A binder for this site on the rubrerythrin diiron-binding domain-containing protein from unclassified Elusimicrobiota has to satisfy a chemically mixed surface. Aromatic and aliphatic side chains, which favor burial, lie along the same helices and neighboring loop as lysines and carboxylates, which need water or a polar partner. All structures and binding outcomes here come from computation, not experiment.

The target sequence is: MKKINSLEFALNFEAKGTALYLKLAKNTKNIISKQLFYSLASQEVDHAKKADEIYEVLGKGEKNKNVLSKILPSVELSLKEFFLKAKNIDLKKDIQNIKGYELAMEMEIKGYNVYKNFSKDANNVLESNFFEKLMAQEKEHLDSLRNVYYYLTDTGDWFEEEESKVWSWMNI

The starting minibinder, 83 residues long, is: MDEEELRELSRIVRDTLVDTLRQLVSRISRVAVYIPKSSGDGAEKAREKLRILYRIYDELYEDLEDFNEEMEEFDREERRRRR

The binder lays two helices against the target. Each candidate makes its swaps in the working design, the best one so far.

Predicted binding after L9A is far weaker. On the binder's first helix, L9 nestles against target F82, A86 and I89, whereas the alanine variant cannot be placed reliably on the target. A methyl group probably leaves too much of this hydrophobic patch uncovered, and leucine stays.

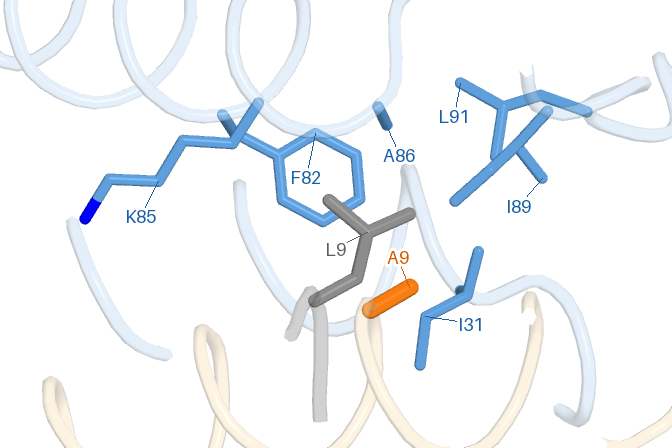
Binder L9A, with the old side chain gray, the new one orange, and target residues including F82, A86 and I89 blue. Here and below, any dashes link polar atoms that lie close in one sampled model; the text follows the consensus of the predictions, so the two can differ.

R30S leaves the binder's expected grip on the target about the same. Farther along the first helix, R30 forms a salt bridge with target E56, while serine finds no steady partner, and binder I12 gains contact with target K85. The ion pair may be worth little against competition from water. The swap is not kept.

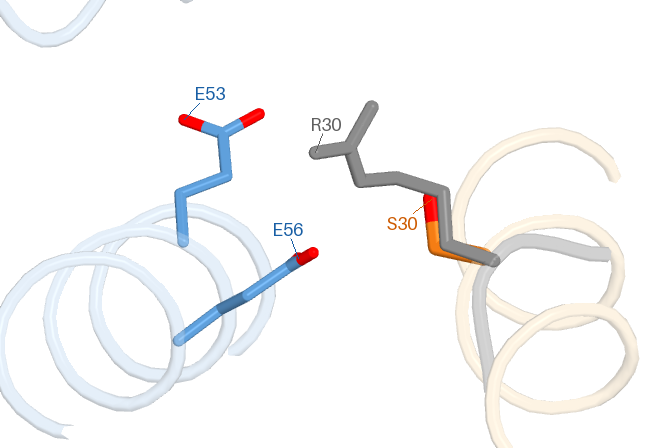
Binder R30S beside target E53 and E56.

Think of E5D/L17Y as a large downgrade to predicted binding. Binder E5 hydrogen-bonds to the backbone and side chain of target loop residue N88, but the shorter aspartate retains only packing against target I89. Midway along the first helix, tyrosine keeps leucine's contact with target Y38 and adds L22, while binder L24 leaves target V45. Either lost reach or added bulk could be responsible, and both swaps are dropped.

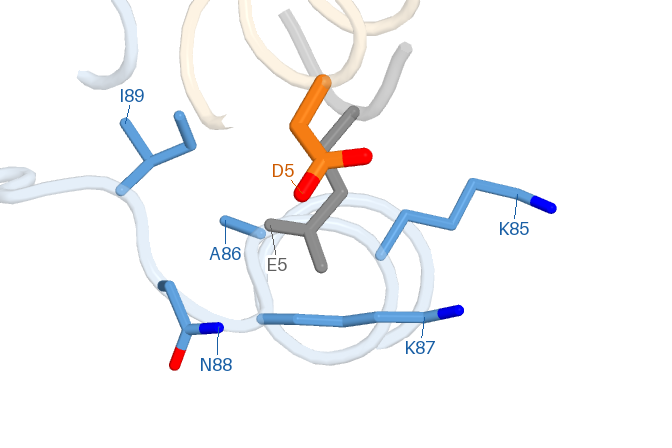
Binder E5D with the target stretch from K85 to I89.

The R27N variant's affinity is estimated to be lower than the working design's. The first helix's R27 lays its long stem against target A48 and K49 and pairs its charge with D52. Asparagine, short and neutral, touches only target K49. The cost could come from the packing, the salt bridge or both, and the swap is set aside.

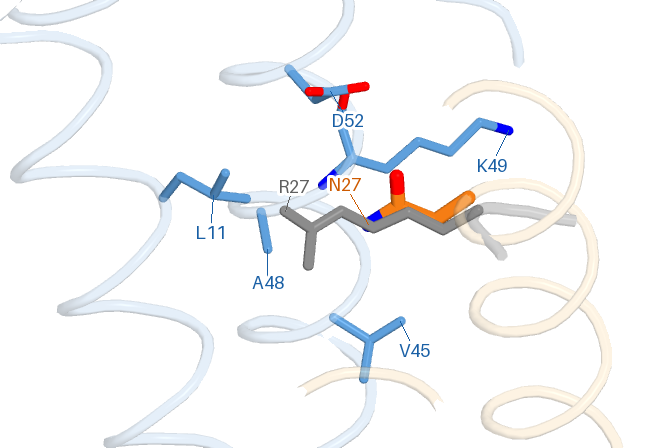
Binder R27N among target A48, K49 and D52.

For the binder carrying E5I/L9T, modelled association is strongly disfavored relative to the working design. Isoleucine rests against target A86, N88 and I89 but cannot make glutamate's hydrogen bonds. Threonine, smaller and more polar than leucine, keeps target F82 and A86 and loses I89. Both swaps plausibly loosen the hold on the target loop, and neither goes forward.

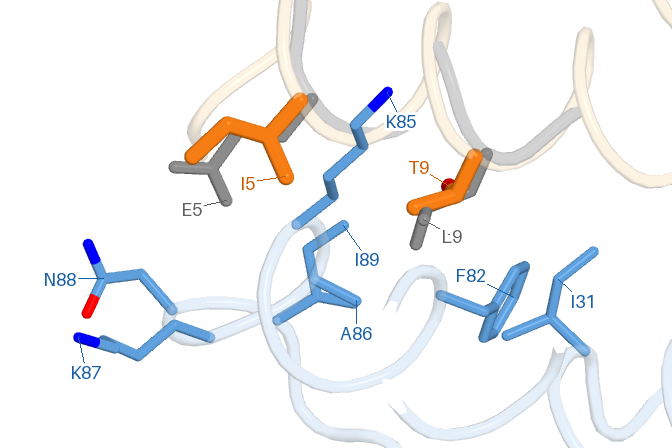
Binder E5I/L9T against target F82, A86, N88 and I89.

Binding after I12V/L17H is computed to be weaker. Valine still meets target F82, and histidine both packs against target Y38 and hydrogen-bonds to it. Other contacts appear along the first helix, though binder E62 loses its salt bridge to target K26. A smaller side chain and a more polar one may sacrifice more hydrophobic burial than the new contacts repay. The pair is discarded.

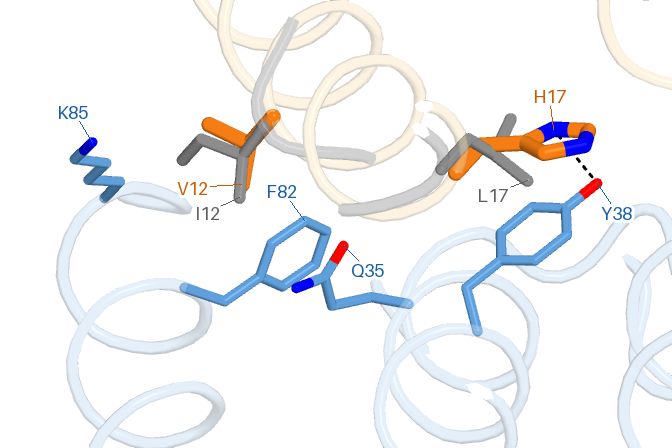
Binder I12V/L17H with target Q35, Y38, F82 and K85.

L17F/R30N is predicted to make the binder hold the target less well. Phenylalanine spans target L22 and Y38, while asparagine gives up the bridge to target E56. Binder L24 and E62 also lose target V45 and K26, respectively. Since removing R30 was tolerated earlier, suspicion falls on the ring, which may shift how the helices sit. Neither swap is retained.

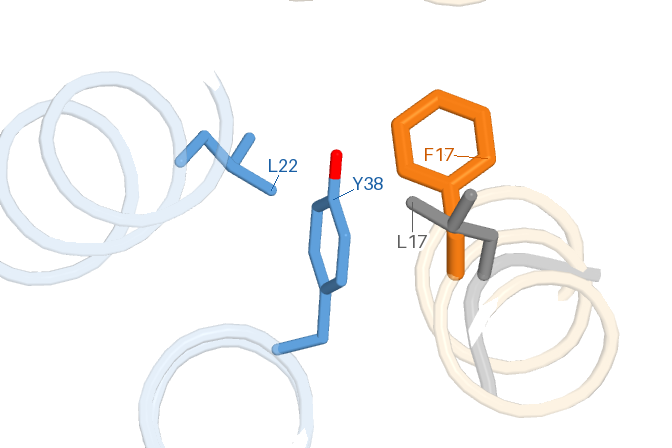
Binder L17F next to target L22 and Y38.

The estimated affinity of R30M/E62K is close to that of the working design. Methionine trades the bridge to target E56 for packing along target K49, D52 and E53. On the second helix, reversing the charge of binder E62 removes its pairing with target K26. Either these bridges matter little or the new packing compensates, and the working design stands.

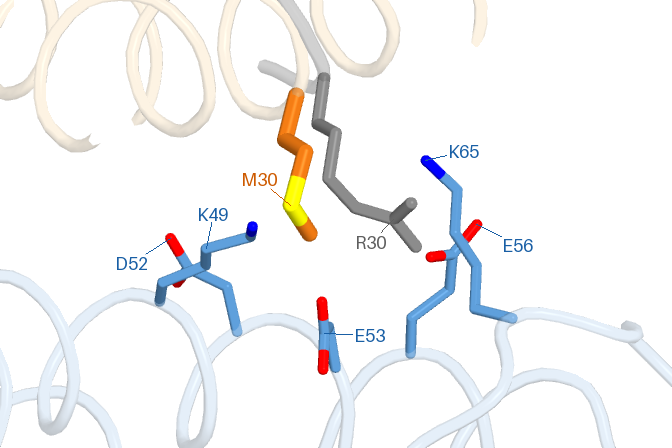
Binder R30M with target K49, D52, E53 and E56.

With S26T, computed association is on par with the working design. Serine at this first-helix position only grazes target K49, and threonine does likewise. The extra methyl group apparently finds nothing useful to cover, so serine remains.

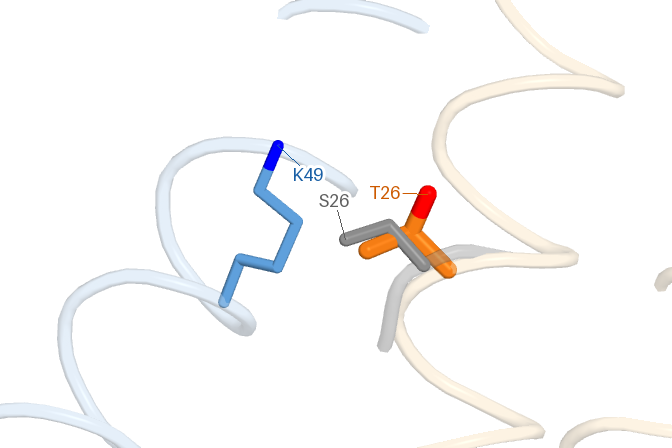
Binder S26T near target K49.

Think of L6Q/R30N as roughly neutral for predicted binding. Near the start of the first helix, L6 merely brushes target I31 and I89, and glutamine stays at the fringe of I89. Asparagine again forfeits the bridge to target E56. The pair is not adopted, but its tolerance strengthens the inference that phenylalanine was the liability in L17F/R30N.

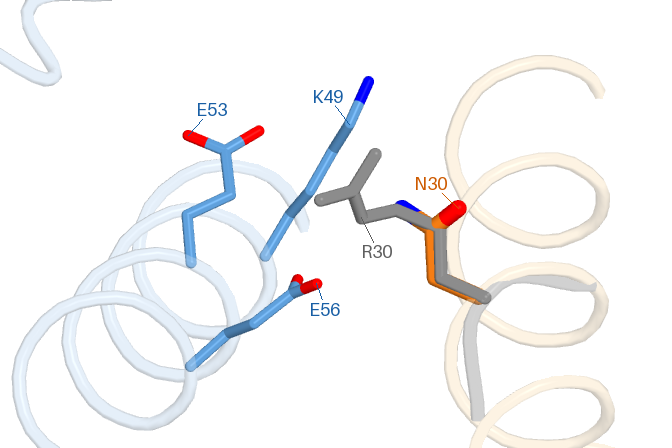
Binder R30N with target K49, E53 and E56.

Modelled binding after D63I is far weaker. On the second helix, D63 both packs against target K26 and forms a salt bridge with it. The isoleucine variant yields no trustworthy arrangement of the complex, so its contacts are unknown. Presumably a branched hydrocarbon is a poor neighbor for the lysine's charge, and aspartate stays.

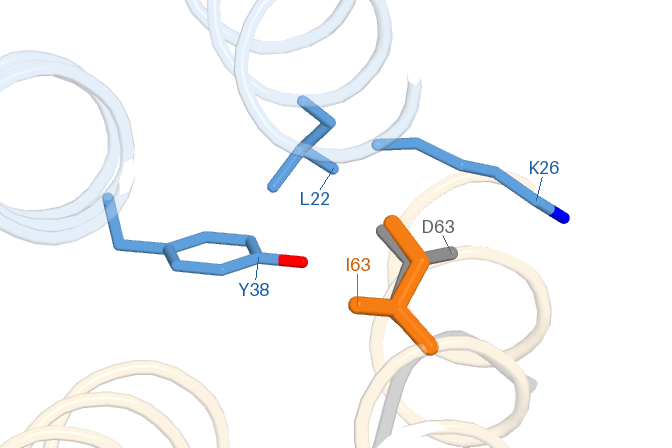
Binder D63I laid onto the earlier design's pose, with target L22, K26 and Y38.

Q23M/Y34K is expected to make the binder engage the target better. Binder Q23 hydrogen-bonds to target S42, whereas flexible methionine packs across target S42, D46 and L72. Later in the first helix, Y34 has no lasting partner, but lysine lies against target E56 and pairs with its charge. Binder D63 also gains contact with target Y38. Packing and charge complementarity could each contribute, and both swaps enter the working design.

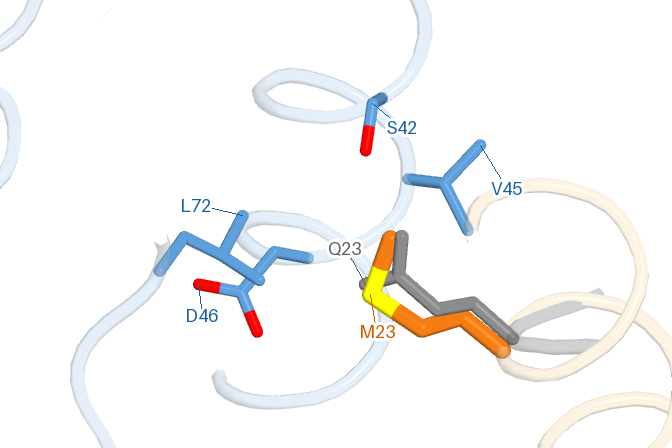
Binder Q23M among target S42, V45, D46 and L72.

The R27L/K45R variant's affinity is estimated to be higher than that of the updated working design. Leucine loses the salt bridge to target D52 but packs against target A48, K49 and D52, while binder R30 and K34 take up bridges to D52, giving up ones to target E53 and E56, respectively. Binder S26 gains a hydrogen bond to target K49. On the second helix, R45 preserves lysine's pairing with target E8. Set beside R27N, this suggests that binder position 27 needs nonpolar bulk more than charge, although neither swap is tested alone. Both are carried forward.

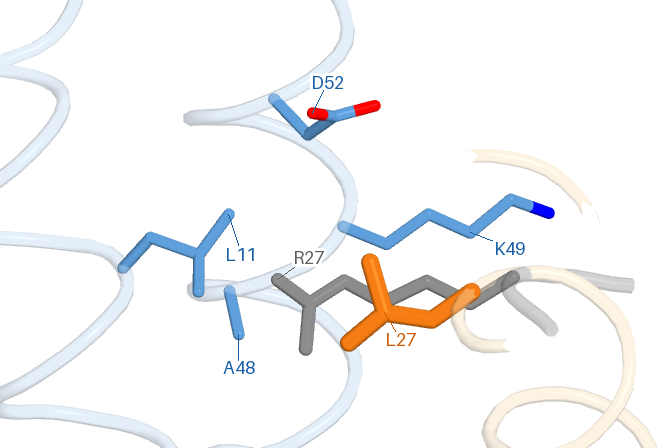
Binder R27L with target L11, A48, K49 and D52.

For the binder carrying R30S/I56L, predicted association about matches the working design. Serine replaces arginine's packing and its bridges to target D52 and E56 with a hydrogen bond to D52. On the second helix, leucine covers target A15, T18 and A19 just as isoleucine does, consistent with a patch that accepts either isomer. Neither swap is taken up.

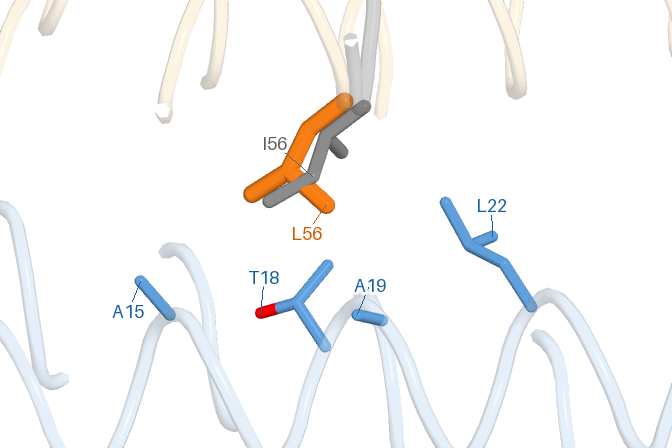
Binder I56L against target A15, T18, A19 and L22.

Think of V13I as an upgrade to predicted binding. The first helix's V13 sits among target Q35, Y38 and F82. Isoleucine keeps those neighbors and reaches target I31, probably filling spare room with its extra carbon. Elsewhere, binder E8 pairs with target K85 and binder T20 meets target V45. This swap earns the credit alone and joins the working design.

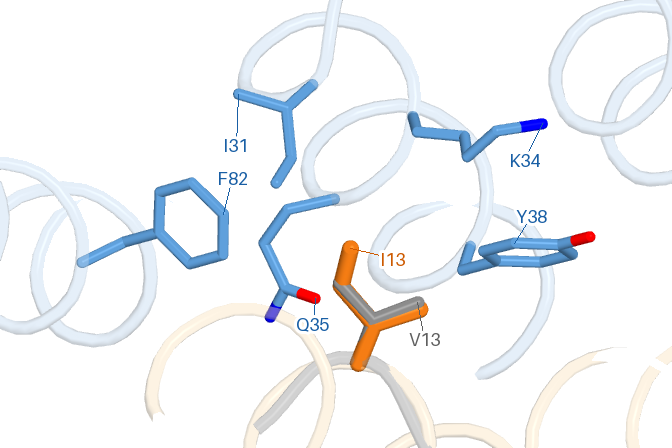
Binder V13I among target I31, Q35, Y38 and F82.

Computed binding after I12M is about the same. Binder I12 lies against target F82 and K85, and methionine extends that contact to E81, while binder E8 loses its packing on target K85. The added reach may be offset by the cost of ordering a more flexible side chain. Isoleucine is retained.

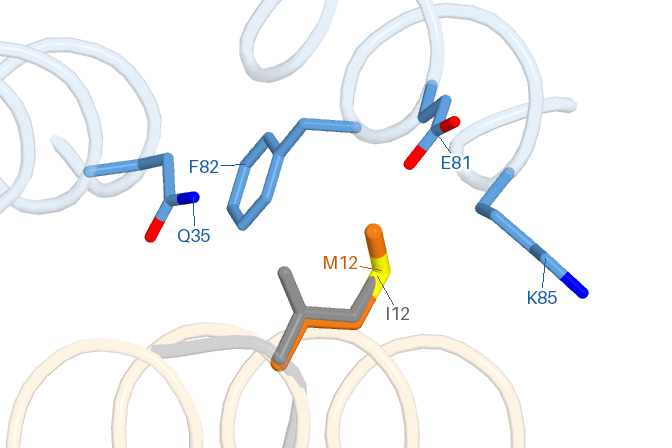
Binder I12M with target E81, F82 and K85.

R30S, now alone in the current working design, makes no clear difference to modelled binding. Arginine's bridges to target D52 and E56 and its packing on E53 give way to a hydrogen bond with D52. Binder K34 picks up target E56, which may cushion the loss. The swap is not carried forward.

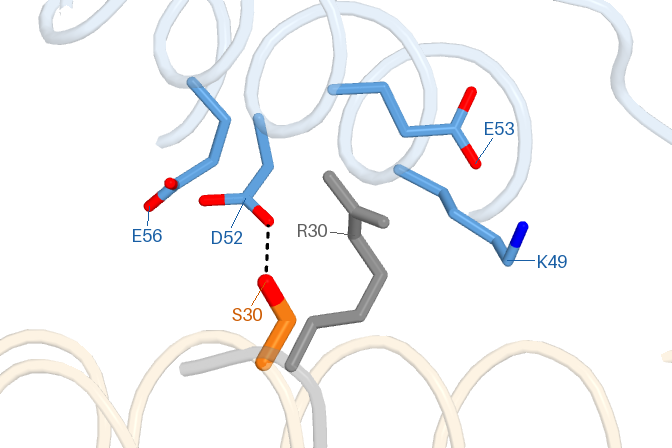
Binder R30S with target K49, D52, E53 and E56.

The best design overall carries V13I/Q23M/R27L/Y34K/K45R. It is predicted to bind far better than the starting design, with a confidently modelled interface.

Its sequence is: MDEEELRELSRIIRDTLVDTLRMLVSLISRVAVKIPKSSGDGAERAREKLRILYRIYDELYEDLEDFNEEMEEFDREERRRRR

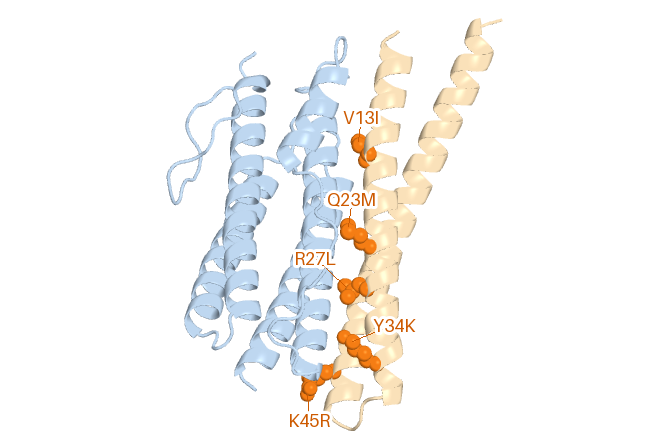
The whole final complex, with the target pale blue, the binder pale orange, and side chains that differ from the start as orange spheres.

The predictions favor a run of aliphatic side chains along the binder's first helix. Binder L9 covers target F82, A86 and I89, binder I13 fits among target I31, Y38 and F82, and binder L17 rests on target Y38. Binder M23 and L27 extend the packing across the more polar target stretch from S42 to D52, though each arrived with a companion swap.

Around that run, the favored design places polar groups with specific partners: binder E5 at the target N88 loop, binder D63 at target K26, and basic residues at binder positions 34 and 45 facing target D52 and E8, respectively. Binder position 30 is forgiving despite its salt bridges, and positions 6, 26, 56 and 62 also appear tolerant of the swaps tried.

The predictions argue most clearly against shrinking binder L9, replacing D63 with a hydrophobe like isoleucine, or putting a short polar residue at position 27. On evidence from paired swaps only, they also discourage rings at binder position 17 and replacements for E5 that give up its hydrogen bonds to the target loop.